# Reading a nanobody interface, substitution by substitution

Our target was a polymorphic toxin type 46 domain-containing protein from Pseudomonas aeruginosa: NAPGKNLWQYQSPGAPQGNWYTLSPRVQPTELGINPMGTNRAANTIEPKVLNSYRTTQKVEVLRSTAAPTDDFWSVKGQSYPAKGGAQQLFSNEKGSFGLLPREGS

Our starting binder was this nanobody: QVQLQESGGGLVQPGGSLRLSCAASGSVSSIDNTGWYRQAPGKQRELVAAIASDGDTDYADSVKGRFTISRDNAKNTVYLQMNSLKPEDTAVYYCTAYSDLYNAQYWGQGTQVTVSS

Co-folded model of the target and the binder:
Amino acid sequence: NAPGKNLWQYQSPGAPQGNWYTLSPRVQPTELGINPMGTNRAANTIEPKVLNSYRTTQKVEVLRSTAAPTDDFWSVKGQSYPAKGGAQQLFSNEKGSFGLLPREGS
Amino acid sequence: QVQLQESGGGLVQPGGSLRLSCAASGSVSSIDNTGWYRQAPGKQRELVAAIASDGDTDYADSVKGRFTISRDNAKNTVYLQMNSLKPEDTAVYYCTAYSDLYNAQYWGQGTQVTVSS
């Protein structure tokens, strides 16, 4: 992708940037095969995952795939969440090529 | 990219013990979380135990104090030690793993555990 492209990523509160992005802020976590709730490890609380906005700062190669259905047992301790999958997702391990944008309207 | 193979299931009397193993192969360095699910006939599949890459563990209330999950990273194997088994523990037990690298969940084929007098 060229510089200046907007991408989005759901993250547990306080979690570091991951490798998986979506092309739309309207995609729901269950469509990405993940639990909409996550764990804030610093506070030891269960909270909604945060949708962070990123903009590419240089040309980035990504891999595109369709998210599979899951039983998400990793997002929230003690919870198994049957997530639907089906949405398009983008993979990149080039975290430094993305700039985090300020959160809008939350 | 990750293959999971369970072993160690079988028939055991109430109060007995079994140790399940789940050997991982393929892209094993990509595994972040592993766990065990079980499914009894006519019931929904349920999470039994999970272990994170940092060693943090979690258990269903129905098995706490009786089951212990552990992980041997050198062997890429996850274990479920099941003690004080009850007829209610009868089910097919499935090993599962999640890889953040591939954003993918993997499943074994399942191993039958039967607890009967």

The site centered on the target's loop residues Phe73, Trp74 and Lys77, along with Asp71, Trp20, Gln89 and Phe91 on its strands. The nanobody met it with all three CDR loops and part of its framework. Numbering is sequential along each chain, and residues are the binder's unless assigned to the target.

However plausible they sound, these structures and binding effects were computed, never measured. Each design was made from the best one so far, which we'll call the baseline, and compared with it.

## 1. Asn33Pro and Leu101Met

As a result of Asn33Pro and Leu101Met, predicted affinity fell sharply. Asn33 in CDR1 had rested against target Phe73 and Trp74, and Leu101 in CDR3 against target Phe91. The variant had no reliable pose. Proline may have strained CDR1, but the two effects could not be separated.

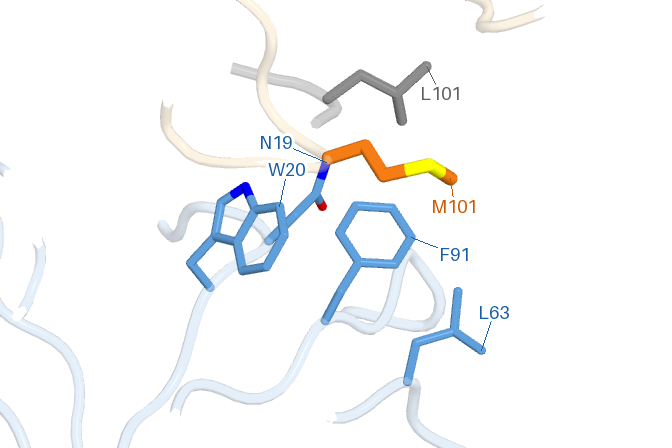
Leu101Met near target Trp20 and Phe91, with the old side chain gray, the new one orange and target residues blue. The close-ups each come from a single predicted structure, whose polar contacts are dashed; the text goes by what most predictions agree on, which may be fewer bonds.

## 2. Ala97Ile

Relative to the baseline, Ala97Ile seemed to strongly disfavor modelled complex formation. Ala97, at the base of CDR3, had only grazed target Phe73, so that contact hardly explained why the pose became uncertain. Perhaps the branched side chain crowded the nanobody's own fold.

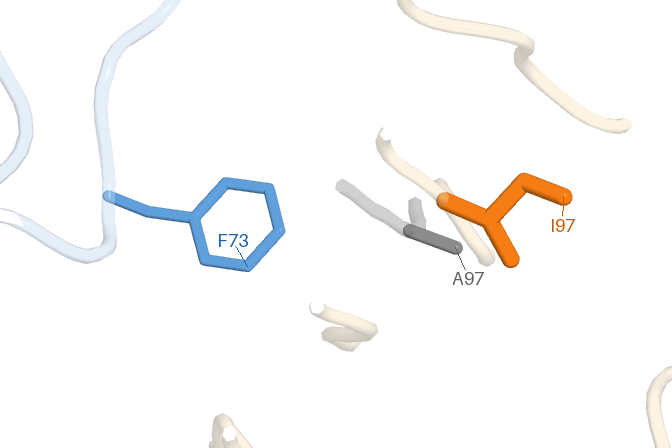
Ala97Ile beside target Phe73.

## 3. Asp58Asn and Leu101Gln

Asp58Asn and Leu101Gln were evaluated for predicted binding, and the call was very unfavorable. Asp58 in CDR2 had lain against target Lys77 and hydrogen-bonded to the backbone of target Gly78. No dependable complex emerged. Losing a negative charge beside lysine could have hurt, as could making Leu101 polar beside target Phe91.

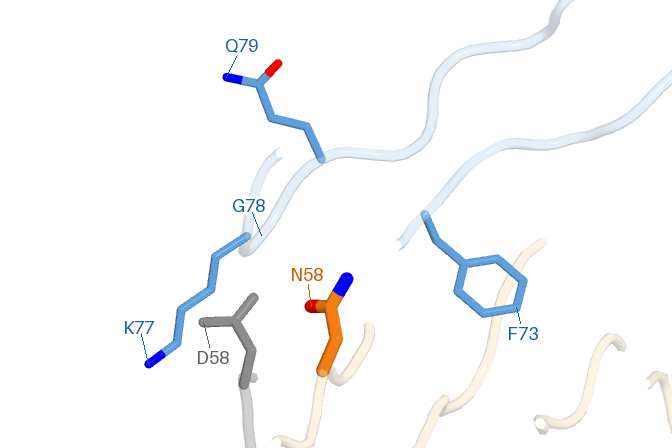
Asp58Asn near target Lys77 and Gly78.

## 4. Gly35Val and Asp56Tyr

With Gly35Val and Asp56Tyr, computed affinity dropped steeply. Asp56 in CDR2 had formed a salt bridge with target Lys77, which tyrosine could not replace. Valine added bulk where Gly35 in CDR1 had brushed target Phe73. Either might have explained why the binder could no longer be placed with confidence.

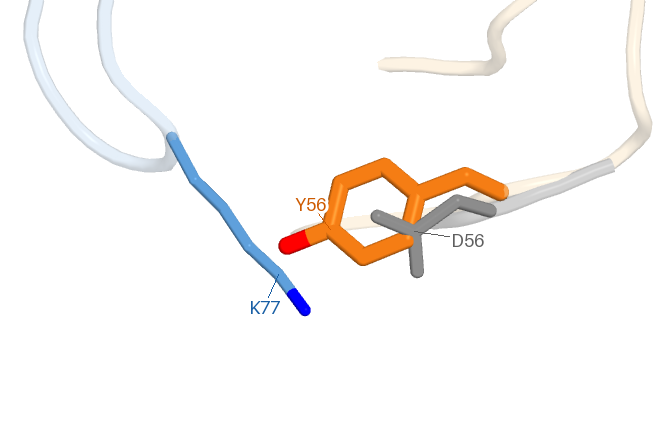
Asp56Tyr near target Lys77, with the variant laid onto the earlier pose.

## 5. Asp56Ala and Tyr98Ser

Asp56Ala with Tyr98Ser appeared to weigh heavily against the predicted complex, leaving its pose unresolved. Alanine removed the charge facing target Lys77, while serine removed the CDR3 ring that had leaned on target Phe73 and Trp74. Both losses were plausible causes.

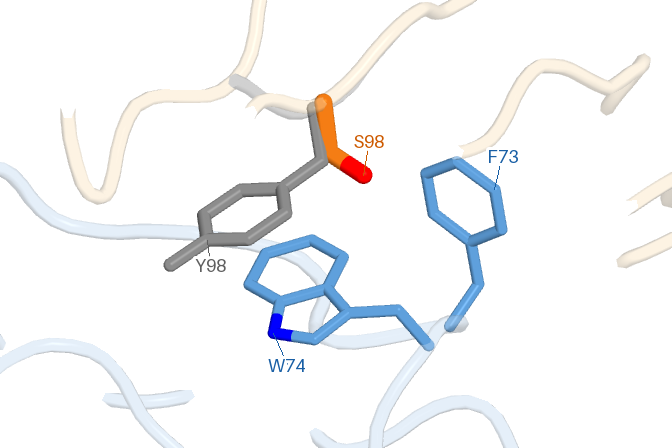
Tyr98Ser near target Phe73 and Trp74, overlaid on the earlier pose.

## 6. Thr96Phe

For Thr96Phe, the call on predicted binding was strongly unfavorable. Thr96 in CDR3 had sat against target Phe73. Although aromatic rings often pair well, this design had no convincing pose, suggesting too little room for another ring.

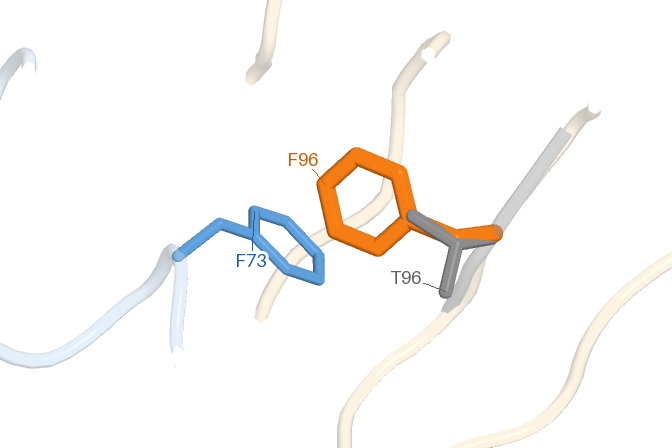
Thr96Phe beside target Phe73, superposed on the earlier pose.

## 7. Thr96Ala and Gln105Val

Following Thr96Ala and Gln105Val, expected affinity decreased greatly. Gln105 in CDR3 had touched target Thr70, Asp71 and Trp74, and hydrogen-bonded to that aspartate's backbone. Valine's side chain could make no such bond, and alanine offered target Phe73 less surface. No pose held up, and the starting design remained the baseline.

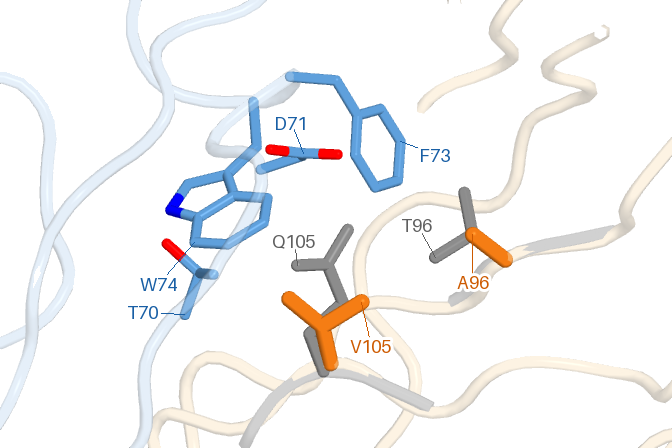
Gln105Val and Thr96Ala near target Thr70, Asp71, Phe73 and Trp74, laid onto the earlier pose.

## 8. Tyr98Trp and Tyr102Leu

Relative to the baseline, Tyr98Trp and Tyr102Leu seemed to favor modelled complex formation. Trp98 kept tyrosine's partners, target Phe73 and Trp74, while Leu102 in CDR3 skimmed target Trp20 as its predecessor had. The broader indole may have covered the aromatic patch better, though neither substitution was tested alone. Both were carried forward.

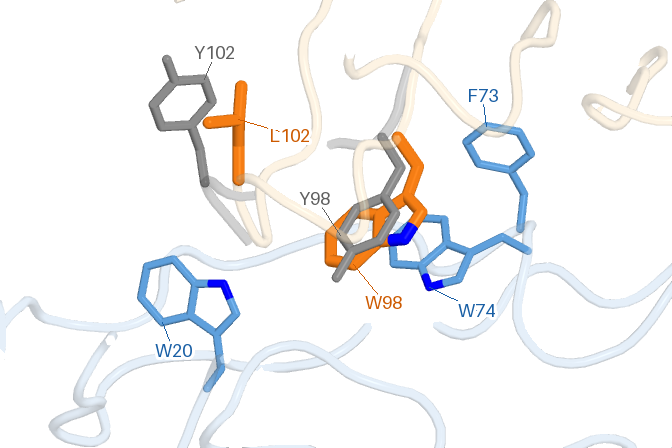
Tyr98Trp and Tyr102Leu with target Trp20, Phe73 and Trp74.

## 9. Ala52Thr and Asp58Gly

Ala52Thr and Asp58Gly drew a very unfavorable call for predicted binding. Ala52 in CDR2 had made no lasting target contact, whereas glycine stripped away the side chain that had met target Lys77 and Gly78. That loss was the more obvious suspect for the uncertain pose, although threonine could have disturbed the loop.

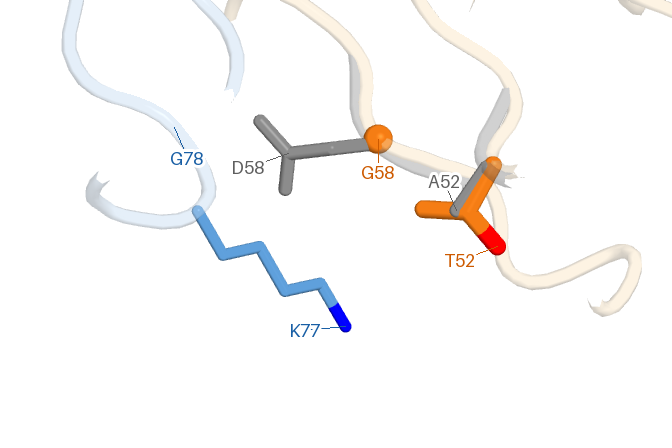
Asp58Gly and Ala52Thr near target Lys77 and Gly78, overlaid on the earlier pose.

## 10. Asn33Tyr and Asn103Val

As a result of Asn33Tyr and Asn103Val, computed affinity fell a long way. Asn103 in CDR3 had rested on target Trp20 and hydrogen-bonded to target Gln89. Valine lacked the polar group for that bond, and tyrosine may have crowded target Phe73 and Trp74. No trustworthy pose remained to tell us which mattered.

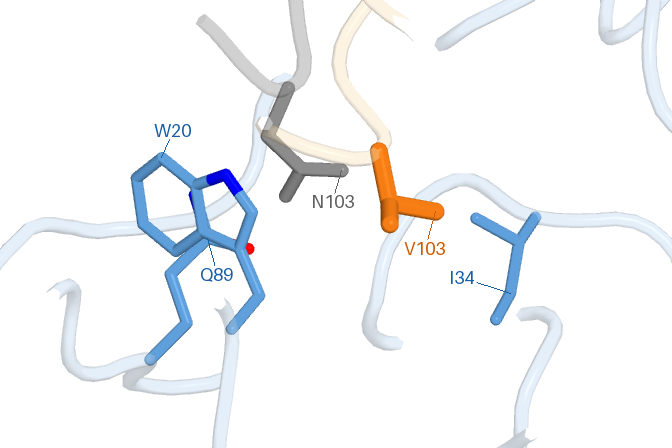
Asn103Val near target Trp20 and Gln89.

## 11. Leu101Ile and Asn103Arg

Leu101Ile with Asn103Arg appeared to promote the predicted complex. Arg103 preserved the contact with target Trp20 and the hydrogen bond to target Gln89, plausibly because arginine can lie along a ring while donating a bond. In the baseline, Leu101 had bonded through its backbone to target Trp20. Ile101 only brushed target Trp20 and Phe91, while neighboring Asp100 regained its own backbone bond to that tryptophan. The pair shared the credit and entered the baseline.

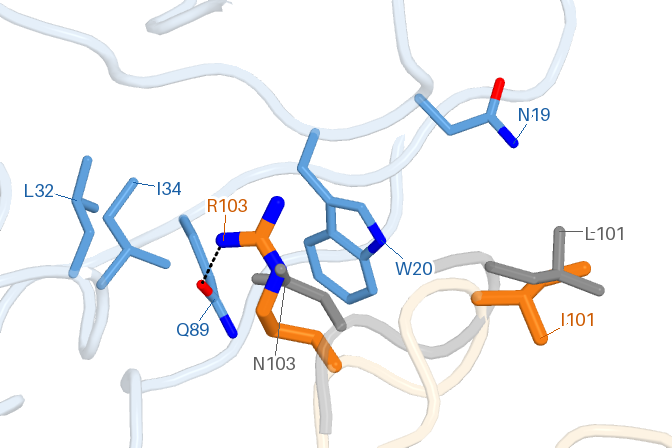
Asn103Arg and Leu101Ile near target Trp20, Leu32 and Gln89.

## 12. Ile101Pro and Arg103Tyr

Ile101Pro and Arg103Tyr were assessed for modelled binding, and the verdict was strongly unfavorable. The pose became unreliable. Proline may have bent CDR3 where it passed target Trp20, or the rigid tyrosine may have been unable to meet both that ring and target Gln89.

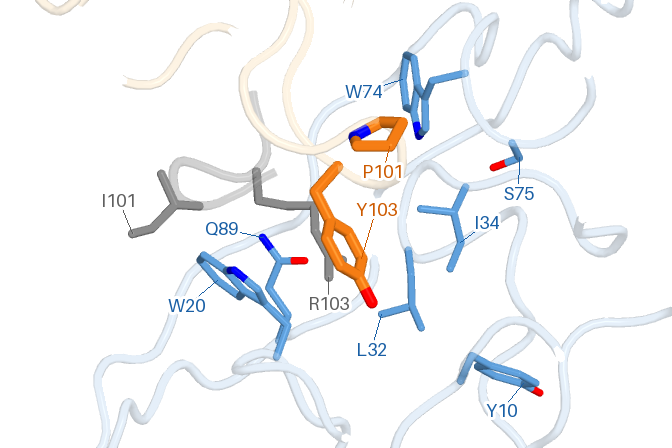
Arg103Tyr and Ile101Pro near target Trp20 and Gln89, superposed on the earlier pose.

## 13. Leu102Ile and Arg103Asn

With Leu102Ile and Arg103Asn, predicted affinity decreased sharply, and no clear pose was found. Leu102 had only glanced off target Trp20, and asparagine at 103 had previously reached both target Trp20 and Gln89. The contacts therefore left this result unexplained. Perhaps asparagine suited the loop less once its neighbors had changed.

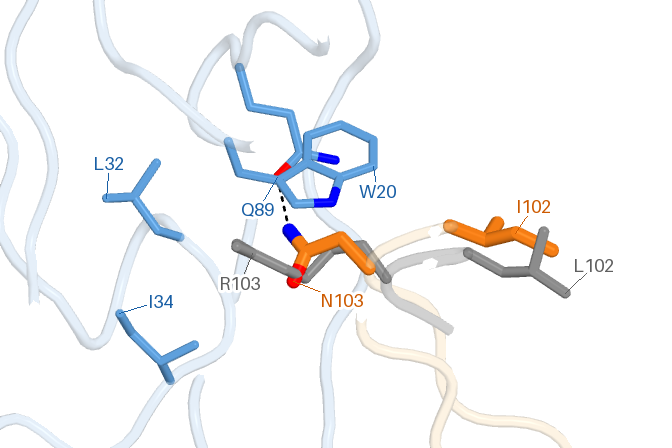
Arg103Asn and Leu102Ile near target Trp20 and Gln89.

## 14. Asp100Glu

Compared with the baseline, Asp100Glu seemed to favor computed complex formation. Glu100 in CDR3 kept the negative charge and the backbone hydrogen bond to target Trp20. The new contact appeared elsewhere, as Arg103 now also pressed against target Gln89. The longer side chain may thus have helped indirectly, by settling the loop. This became the baseline.

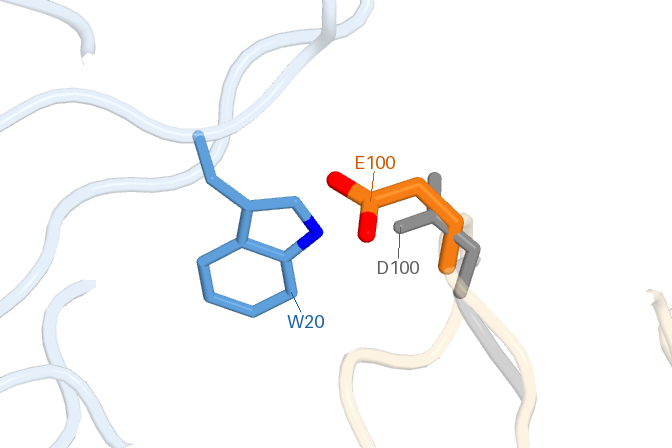
Asp100Glu beside target Trp20.

## 15. Trp98Met and Gln105Trp

For Trp98Met with Gln105Trp, the call on expected binding was very unfavorable. Methionine took away the ring facing target Phe73 and Trp74, while tryptophan put a bulky one where glutamine had bonded to the backbone of target Asp71. Either could have left the binder without a well-defined pose.

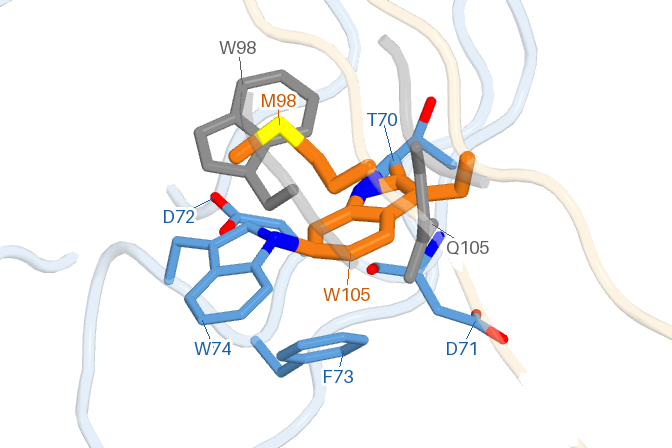
Gln105Trp and Trp98Met near target Asp71, Phe73 and Trp74.

## 16. Asn33Gln and Arg103Thr

After Asn33Gln and Arg103Thr, modelled affinity dropped steeply, and the complex was poorly defined. Glutamine lengthened the side chain next to target Phe73 and Trp74. Threonine, though polar, probably could not span target Trp20 and Gln89 as arginine had.

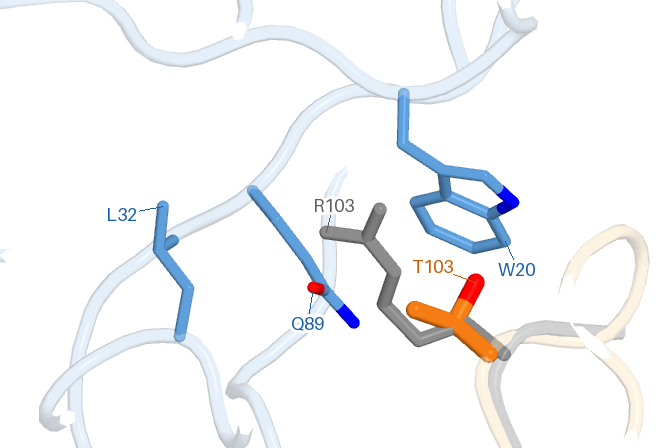
Arg103Thr near target Trp20 and Gln89, laid onto the earlier pose.

## 17. Asp58Asn and Arg103Thr

Asp58Asn with Arg103Thr seemed to strongly discourage the predicted complex. One neutralized the acid beside target Lys77, and the other shortened the side chain facing target Trp20 and Gln89. Each had already appeared in a design with no credible pose, and together they produced another, so neither could be singled out.

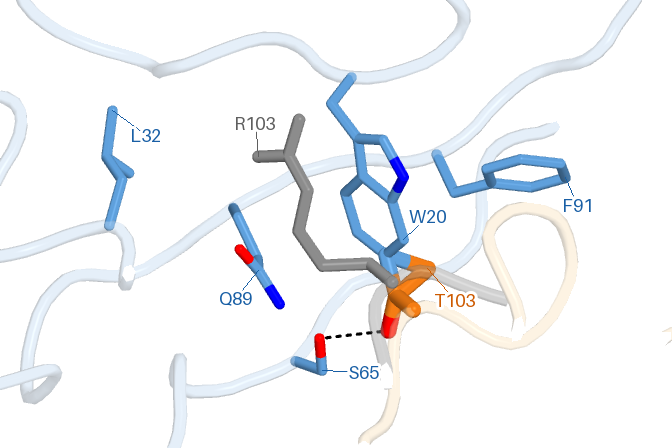
Arg103Thr near target Trp20, Gln89 and Phe91.

## 18. Arg103Ile

Arg103Ile was evaluated for predicted binding, and the call was strongly unfavorable. Isoleucine offered a hydrophobic surface to target Trp20, but no charge and no side-chain hydrogen bond to target Gln89, and the pose lost its certainty. As a lone substitution, it suggested that hydrophobic contact was not enough here.

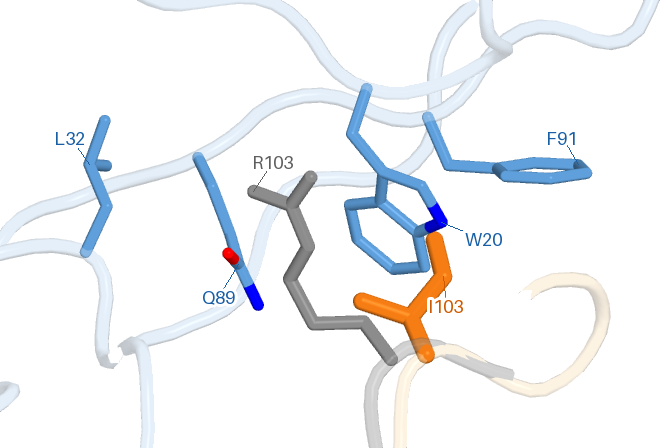
Arg103Ile near target Trp20 and Gln89, overlaid on the earlier pose.

## 19. Gly35Arg and Arg103Lys

As a result of Gly35Arg and Arg103Lys, computed affinity fell greatly, with no dependable pose. Lysine kept the positive charge but lacked arginine's flat guanidinium group for meeting target Trp20 and Gln89. Yet replacing Gly35 with a large, charged residue beside target Phe73 might have sufficed by itself.

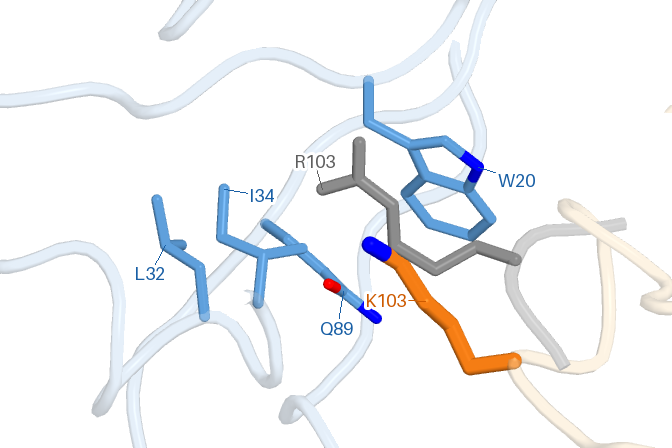
Arg103Lys near target Trp20 and Gln89.

## What this target wanted

The best design overall was design 14: QVQLQESGGGLVQPGGSLRLSCAASGSVSSIDNTGWYRQAPGKQRELVAAIASDGDTDYADSVKGRFTISRDNAKNTVYLQMNSLKPEDTAVYYCTAWSEILRAQYWGQGTQVTVSS

It carried Tyr98Trp, Asp100Glu, Leu101Ile, Tyr102Leu and Asn103Arg, all in CDR3. Its predicted binding was far better than at the start, though confidence in the interface was only moderate.

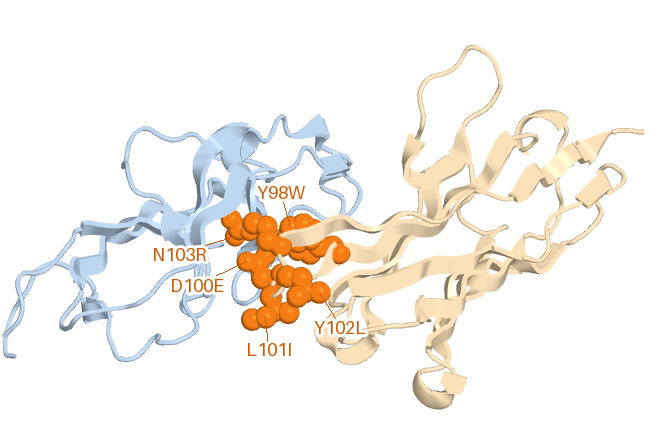
The final complex, with the target pale blue, the binder pale orange and side chains that differ from the start as orange spheres.

The predictions favored a close fit around target Phe73, built from Asn33, Tyr37, Leu47, Ala50, Thr96 and a large aromatic at 98, with Asn33 and Trp98 also meeting target Trp74. Target Asp71 was held by a salt bridge from Arg45, hydrogen bonds to its backbone from Tyr37 and Gln105, and contact with Trp107. The framework contacts were never varied.

In CDR2, the predictions favored keeping the acids: Asp56 and Asp58 by target Lys77, and the untested Asp54, which paired with target Arg41 in the final model. In CDR3, they favored glutamate at 100, aliphatic residues at 101 and 102, backbone bonds from 100 and 101 to target Trp20, and arginine at 103 spanning target Trp20 and Gln89.

The clearest things to avoid, each tested alone, were phenylalanine at 96 and isoleucine at 97 or 103. More tentatively, because they came in paired substitutions, the predictions disfavored proline at 33 or 101, larger residues at 33 or 35, losing the ring at 98, removing the acids beside target Lys77 and replacing Gln105.